Student: The target is a DUF3310 domain-containing protein, with this sequence: MTEEKINHPAHYNQLPHEVIEIVADRDFCSGNVVKYLMRAPYKGNAVDDLKKARWYLIWLLEHNYPIGSRDLYHKEYRMTCENANAISGPGAGEISKAIKLFVSGYGEEALAAIDKAIDEQESEK

The starting design is a 69-residue minibinder: MKNFSDKELKLMIAILYGMLMFLSNIIKTLKKSKKFSKKEQIKIVLKIFEIADLIWKAIDVVEEKRRKQ

Predicted complex (target, then binder):
């Protein structure tokens, strides 16, 4: 904690891994899906971030682009999994599920999980 | 006292990574399958996530033992 606090201000990353380490070699759209899903629980308005992730995911699906699935032995997959397991707060279960399905190549199913997370966030208000 | 050599610990890590590769191939095969619905595939994939997490933790334990030697 102390080393991370000195080198990486806490308000940018409350998860085990910095998001840049996970998305650095992704294309713009797939990286933003992951970024906004991981950011949503910790940055201001969660619904806004979930809708941003949804927008990039819909764009990938509508244009039939690969969503950039990763193999289980890939370091990115491990960091993604550990961050997903650490997600907390309202809608955390569906956000975690969306991240896991996205990194595994299940784009439409990840979209369904994002929609459910948005519903859960709006219902708790 | 029983200790594993560095070569033996490296082999254990290689086996654990082989298990991750095997599970990854299961997911790839599952995605091409016509026998499983998407709902069934998701259940299996999420369970594989749980198993992979345990394998990664086992890798950490073996690597920690290597560092202490």
């Amino acid at each position: 904690m102390t080393e991370e606090k000195i080198n990486h201000p806490a308000h940018y990353n409350q998860l085990p891994h910095e998001v840049i380490e996970i998305v650095a070699d992704r294309d713009f759209c797939s990286g933003n899906v992951v970024k906004y899903l991981m950011r949503a629980p910790y940055k201001g308005n969660a619904v806004d971030d979930l809708k941003k992730a949804r927008w990039y995911l819909i764009w990938l699906l509508e244009h039939n682009y690969p969503i950039g699935s990763r193999d289980l032995y890939h370091k990115e997959y491990r960091m993604t999994c550990e961050n997903a397991n650490a997600i907390s707060g309202p809608g955390a279960g569906e956000i975690s599920k969306a991240i896991k399905l996205f990194v595994s190549g299940y784009g439409e199913e990840a979209l369904a999980a994002i929609d459910k997370a948005i519903d859960e966030q709006e219902s708790e208000k | 006292m029983k200790n594993f050599s560095d070569k033996e610990l490296k082999l254990m890590i290689a086996i654990l990574y082989g298990m991750l590769m095997f599970l990854s191939n299961i997911i790839k095969t599952l995605k091409k399958s016509k026998k499983f619905s998407k709902k069934e595939q998701i259940k299996i994939v999420l369970k594989i996530f749980e198993i992979a997490d345990l394998i990664w933790k086992a890798i950490d334990v073996v690597e920690e033992k290597r560092r202490k030697q």

Where does it sit on the target?

Tutor: Its two helices cover a site made of loops, bearing Asp71, Leu72, Tyr73 and Tyr106, and helices, bearing Tyr77, Arg78, Cys81, Lys100, Leu101 and Glu109. Throughout, residues numbered 69 or higher are the target's, and lower ones are the binder's. All structures and binding verdicts here are predictions, not measurements. Each variant is made from, and compared with, the best design so far, called the parent.

Student: What happens with Ser24Gln and Phe49Glu?

Tutor: Predicted binding is essentially unchanged, so the parent stays. In the first helix, Gln24 keeps serine's hydrogen bonds to Asp71 and the Leu72 backbone. In the second, Glu49 gives up contact with Val103 but forms a salt bridge with Lys100. Elsewhere, Lys38 gains a bridge to Glu109 while Lys28 loses one to Asp71, so gains and losses may cancel.

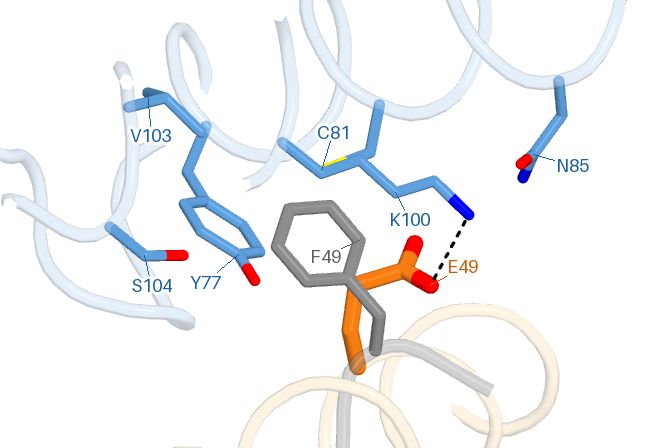
Phe49Glu near target Tyr77, Cys81 and Lys100, with the old side chain gray, the new one orange and target residues blue. The close-ups each come from a single predicted structure, whose polar contacts are dashed; some don't hold up in repeat predictions, and the text doesn't count them.

Student: And Leu11Glu with Trp56Tyr?

Tutor: The calculation has no real preference, and neither change is kept. Position 11 makes no lasting target contact either way. Tyr56 loses tryptophan's contact with Tyr73, but still lies against Arg78 and hydrogen-bonds to the Leu72 backbone.

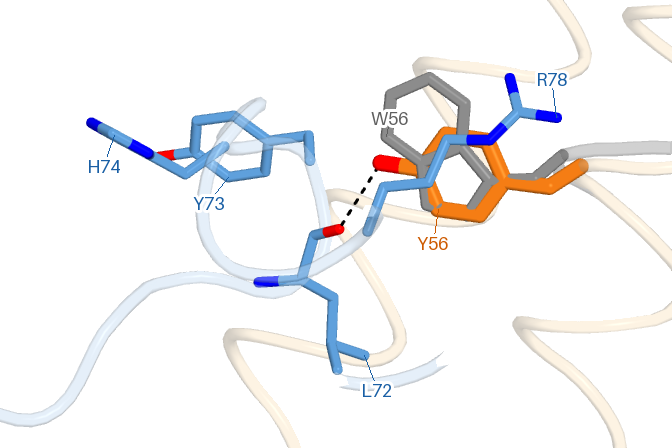
Trp56Tyr beside target Leu72, Tyr73 and Arg78.

Student: How does Ser24Lys with Ile48Phe fare?

Tutor: Predicted affinity falls. Lys24 forms a salt bridge with Asp71, but Lys28 loses its own, and serine's bond to the Leu72 backbone disappears. Ile48 only grazed Leu72, and Phe48 finds no stable contact. The new charge seems merely to take over an existing pairing.

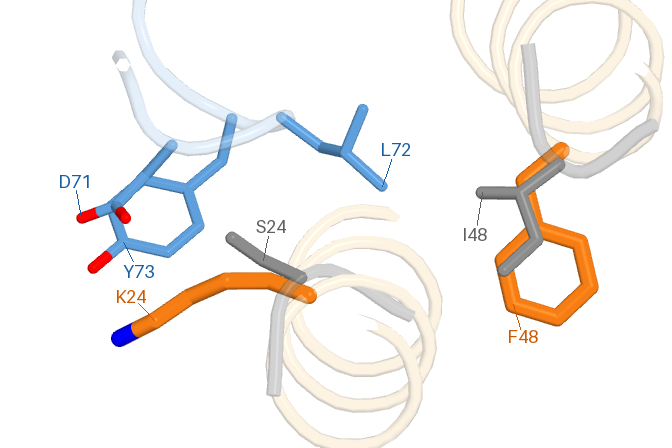
Ser24Lys and Ile48Phe with target Asp71, Leu72 and Tyr73.

Student: What about Trp56Gln and Asp60Glu?

Tutor: Predicted binding is greatly reduced, and the model cannot place the binder reliably. In the parent, Trp56 rests on Tyr73 and Arg78, while Asp60 pairs with Arg78. Losing the ring or lengthening the acid could upset this patch.

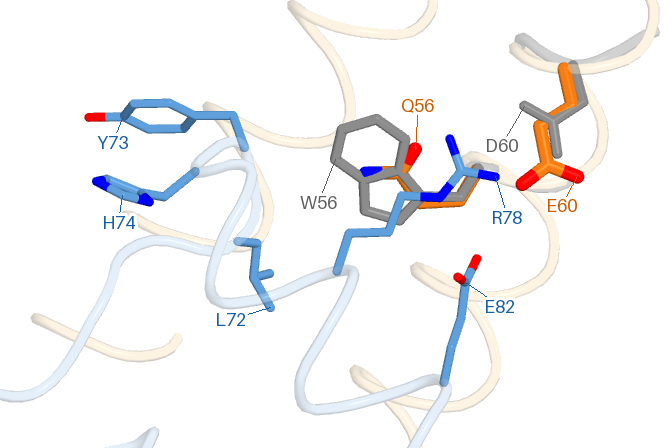
Trp56Gln and Asp60Glu, laid onto the parent's pose, near target Leu72, Tyr73 and Arg78.

Student: Suppose Ile42Val is paired with Trp56Tyr?

Tutor: Predicted binding is improved, and this becomes the parent. Val42, one carbon smaller, still touches Leu101 and Glu109, while Tyr56 keeps the Leu72 backbone bond and the Arg78 contact. Tyrosine made little difference alongside Leu11Glu, which hints that valine helps, but the contacts do not show why.

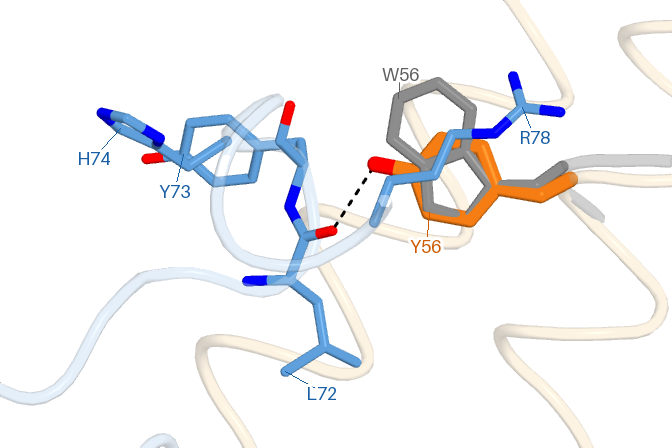
Trp56Tyr with target Leu72, Tyr73, His74 and Arg78.

Student: What do Tyr17His and Tyr56Ile do?

Tutor: The variant scores below the parent. Position 17 stays at the fringe near Tyr73. Ile56 touches Tyr77 and Arg78 but has no side-chain donor for the Leu72 backbone, a plausible cost. Phe49 also loses contact with Cys81.

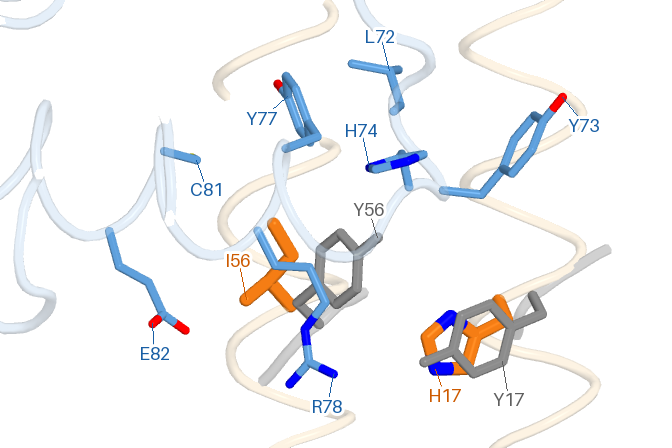
Tyr56Ile and Tyr17His around target Leu72, Tyr73, Tyr77 and Arg78.

Student: And Leu23Ile with Tyr56Asp?

Tutor: That pair is strongly disfavored by the calculation, with no dependable pose. In the parent, Leu23 only brushes Leu72. An aspartate near Arg78 may sound attractive, but it lacks tyrosine's broad surface and hydrogen-bond donor, which could account for the drop.

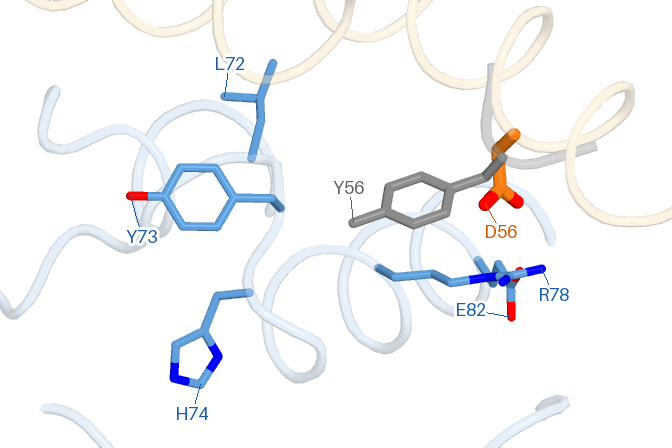
Tyr56Asp, superposed on the parent's pose, near target Leu72, Arg78 and Glu82.

Student: How about Leu30Phe and Val42Trp?

Tutor: Predicted affinity falls sharply. Phe30, like leucine, hardly reaches Tyr106. Trp42 keeps Glu109 but loses Leu101, while nearby Gln41 loses its hydrogen bond and packing with Tyr106, and Lys38 leaves Glu109. The bulky indole may push this end of the helix away.

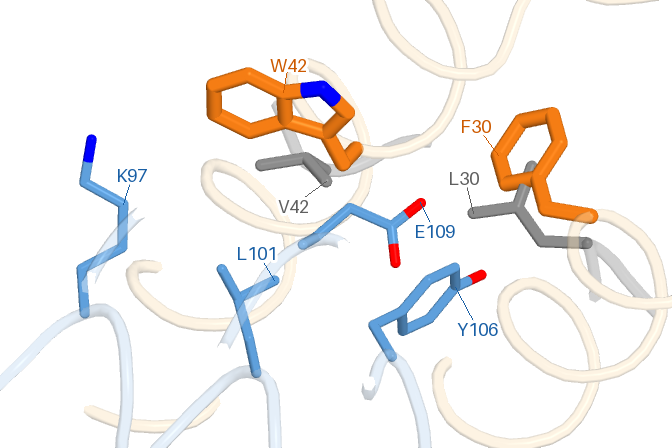
Val42Trp and Leu30Phe with target Leu101, Tyr106 and Glu109.

Student: What comes of Leu30Gln with Asp60Ser?

Tutor: It is less likely to bind, by the model. Neutral Ser60 cannot keep the salt bridge to Arg78, and Gln30 loses leucine's faint touch on Tyr106. Ser24 and Lys31 also lose their bonds to the target backbone. New contacts from Val45 to Ser104 and Tyr56 to Glu82 apparently do not compensate.

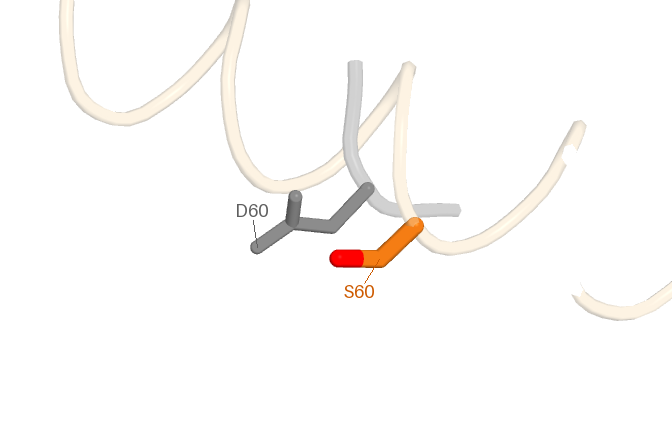
Asp60Ser, with the parent laid onto the new pose and no target residue close enough to draw.

Student: And Lys31Phe with Ile48Tyr?

Tutor: Predicted binding is reduced. Lys31 hydrogen-bonds to Ser69 and the Ser104 backbone and lies against Tyr106, whereas phenylalanine only skims that ring. Tyr48 gains a bond to the Leu72 backbone, but Tyr56 loses its own. Even with Tyr17 now bonding to Arg78, the losses seem to dominate.

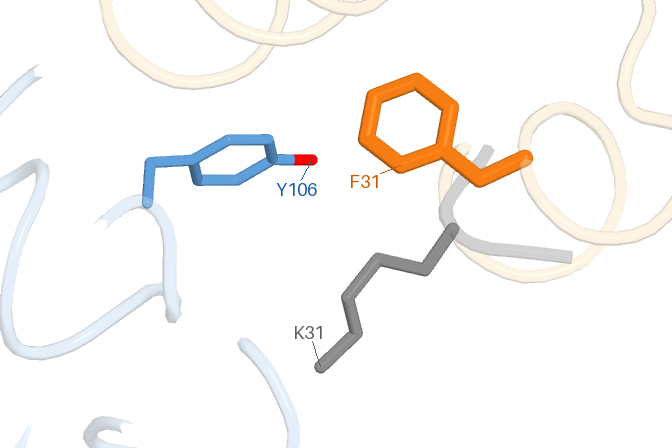
Lys31Phe beside target Tyr106, with the parent laid onto the new pose.

Student: What about Lys31Ser and Val42Tyr?

Tutor: This variant scores far below the parent. Short Ser31 loses lysine's hydrogen bonds and most of its contact with Tyr106. Tyr42 keeps Leu101 but loses Glu109. Either change could be responsible, though this again suggests that position 42 dislikes large rings.

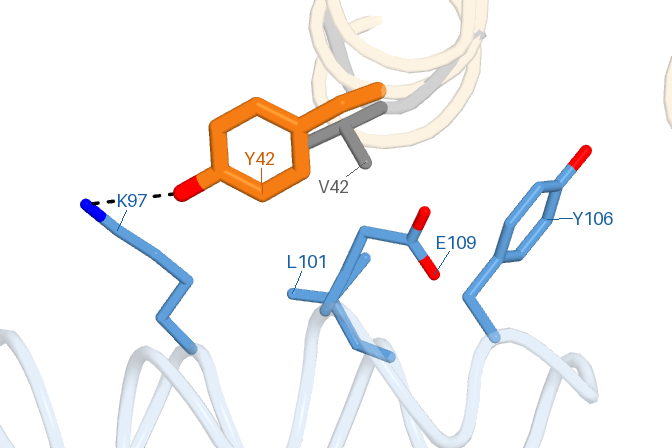
Val42Tyr among target Lys97, Leu101, Tyr106 and Glu109.

Student: How do Leu20Val and Tyr56Arg compare?

Tutor: Predicted affinity falls steeply. Val20 keeps Tyr73 and adds Leu72. Arg56 forms a salt bridge with Glu82, but abandons the Leu72 backbone and Arg78, whose like charge may repel it. A new salt bridge need not repay the contacts it replaces.

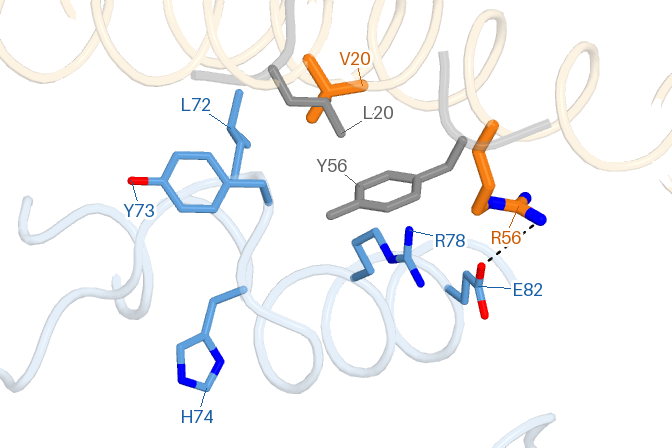
Tyr56Arg and Leu20Val with target Leu72, Tyr73, Arg78 and Glu82.

Student: And Ile27Met with Phe49Ile?

Tutor: The pair is favored by the calculation and carried forward. Met27 rests on Leu72 as isoleucine did. Ile49 keeps Tyr77, Cys81 and Lys100 while losing Val103, so this patch does not appear to need a ring. Lys31 shifts its hydrogen bond from the backbone of Ser104 to that of Gly105. Nothing here clearly assigns the gain to either change.

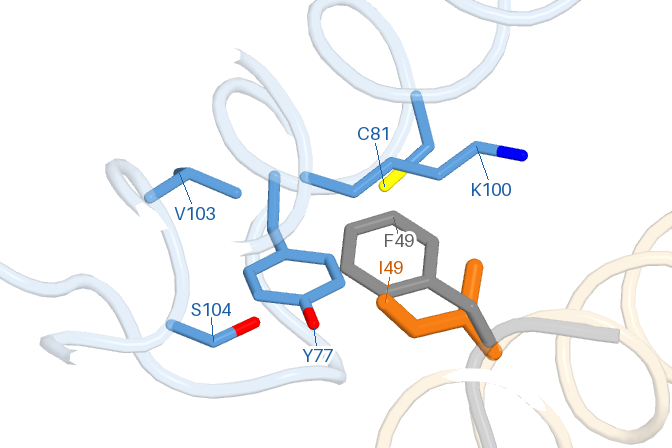
Phe49Ile among target Tyr77, Cys81, Lys100 and Val103.

Student: What happens with Met27Ile and Glu50Lys?

Tutor: Predicted affinity rises, giving a new parent. The restored Ile27 still touches Leu72, Ser24 picks up its Asp71 bond and Leu72 packing, and Lys31 returns to Ser104. Position 50 has no persistent target contact before or after. Its charge reversal might act at a distance, but that effect cannot be separated from the reversion.

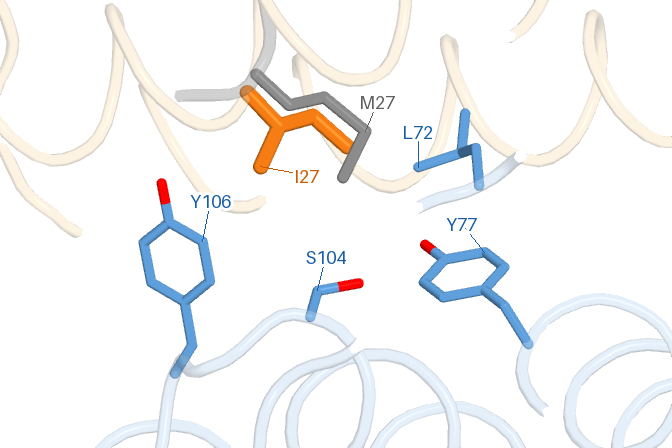
Met27Ile with target Leu72, Tyr77, Ser104 and Tyr106.

Student: How about Gln41Trp and Tyr56Glu?

Tutor: By the model, this variant is much less likely to bind, and its placement is uncertain. The changes remove side chains that hydrogen-bond at opposite ends of the site, Gln41 to Tyr106 and Tyr56 to the Leu72 backbone, so both ends may loosen.

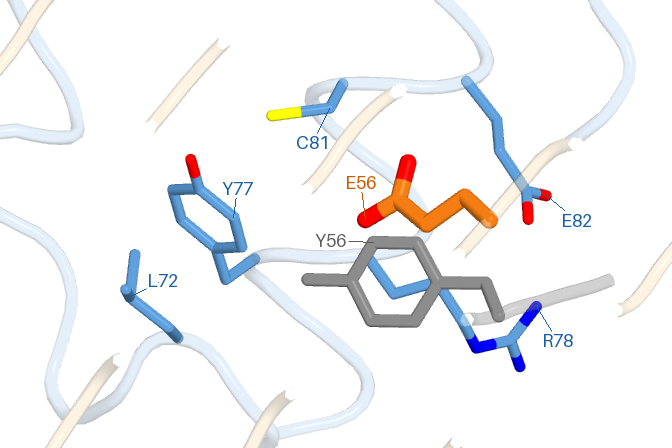
Tyr56Glu near target Leu72, Tyr77, Arg78 and Glu82.

Student: And Leu30Glu with Lys57Met?

Tutor: Predicted binding is sharply reduced, leaving no trustworthy pose. Leu30 only grazes Tyr106, and Lys57 only grazes Arg78, so direct contacts explain little. Perhaps a charge at position 30 disturbs the binder's own packing.

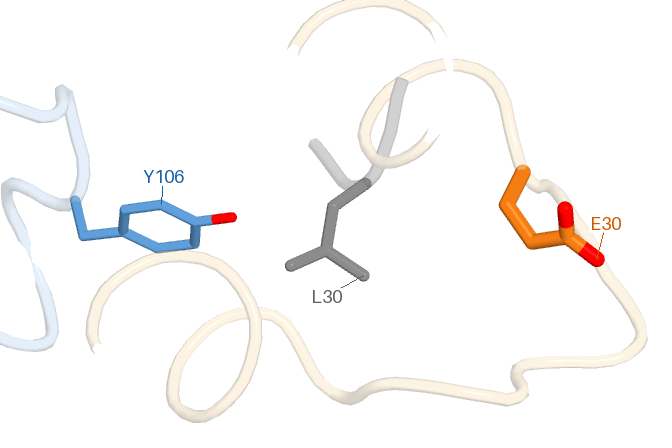
Leu30Glu, laid onto the parent's pose, beside target Tyr106.

Student: What do Leu23Val and Leu30Asn do?

Tutor: They are heavily disfavored by the calculation, which settles on no reliable arrangement. In this parent, Leu23 lies against Leu72, while Leu30 remains marginal. Valine and asparagine are both smaller and poorer helix formers than leucine, so the first helix itself may suffer.

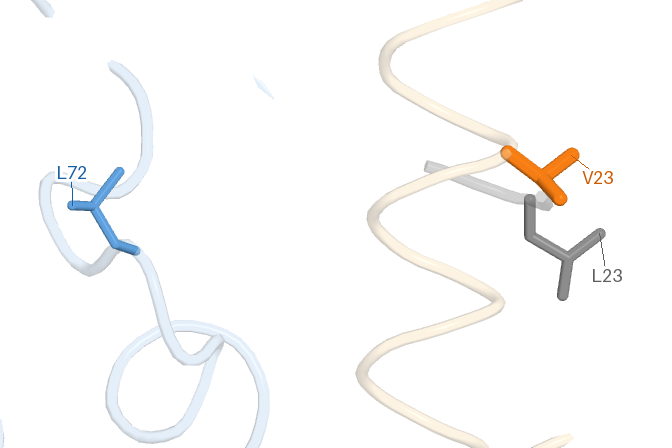
Leu23Val beside target Leu72.

Student: And Ala52Ile with Tyr56Trp?

Tutor: That variant scores far below the parent. Position 52 trades a slight touch on Leu72 for one on Tyr77. Trp56 contacts Tyr73 and Arg78, but the hydrogen bonds of both Tyr56 and Ser24 vanish, and Leu23 leaves Leu72. Tryptophan was tolerated in the starting design, so the bulkier Ile52 or the altered surroundings may be the cause.

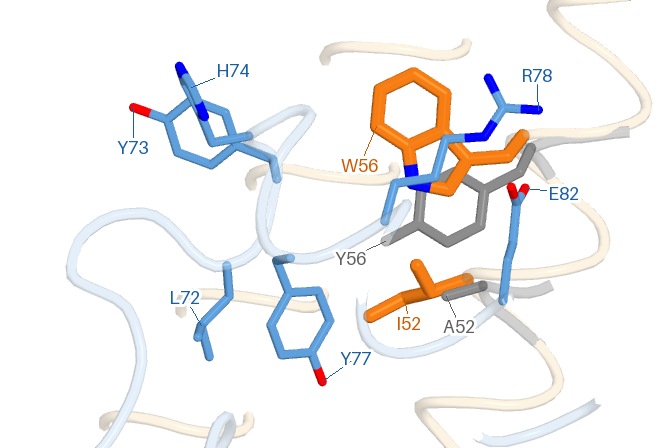
Tyr56Trp and Ala52Ile with target Leu72, Tyr73, Tyr77 and Arg78.

Student: Which design is best overall?

Tutor: The one carrying Ile42Val, Phe49Ile, Glu50Lys and Trp56Tyr. Its predicted binding is greatly improved over the start, and its interface is modelled with confidence. Its sequence is: MKNFSDKELKLMIAILYGMLMFLSNIIKTLKKSKKFSKKEQVKIVLKIIKIADLIYKAIDVVEEKRRKQ

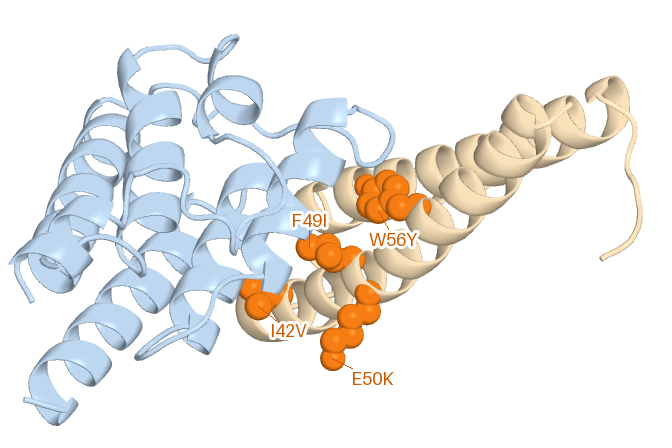
The whole final complex, with the target pale blue, the binder pale orange and side chains that differ from the start as orange spheres.

Student: So what does this target want from a binder?

Tutor: The predictions favor a first helix that covers the target's Leu72 and Tyr73 with hydrophobic Leu20, Met21, Leu23 and Ile27. Beside them, a neutral hydrogen-bond donor such as Ser24 reaches Asp71 and the Leu72 backbone, Lys28 pairs with Asp71, and long Lys31 reaches Ser104 and Tyr106.

On the second helix, they favor Gln41 and Val45 against Tyr106, compact Val42 against Leu101, Leu46 along Lys97 and Lys100, and Ile49 by Tyr77 and Cys81, although position 49 tolerates varied chemistry. Asp53 bonds to Asn85, and Asp60 pairs with Arg78. Position 56 appears to want an aromatic ring with a donor, as in tyrosine, to lie on Arg78 while bonding to the Leu72 backbone.

The predictions disfavor variants with nonaromatic residues at 56, large rings at 42, or replacements for Lys31, Asp60 or even the peripheral Leu30. Because the changes come in pairs, these single-position preferences are inferences. Overall, the calculation tends to favor preserving hydrogen bonds to the target's loop backbones over trading them for extra bulk or a new salt bridge.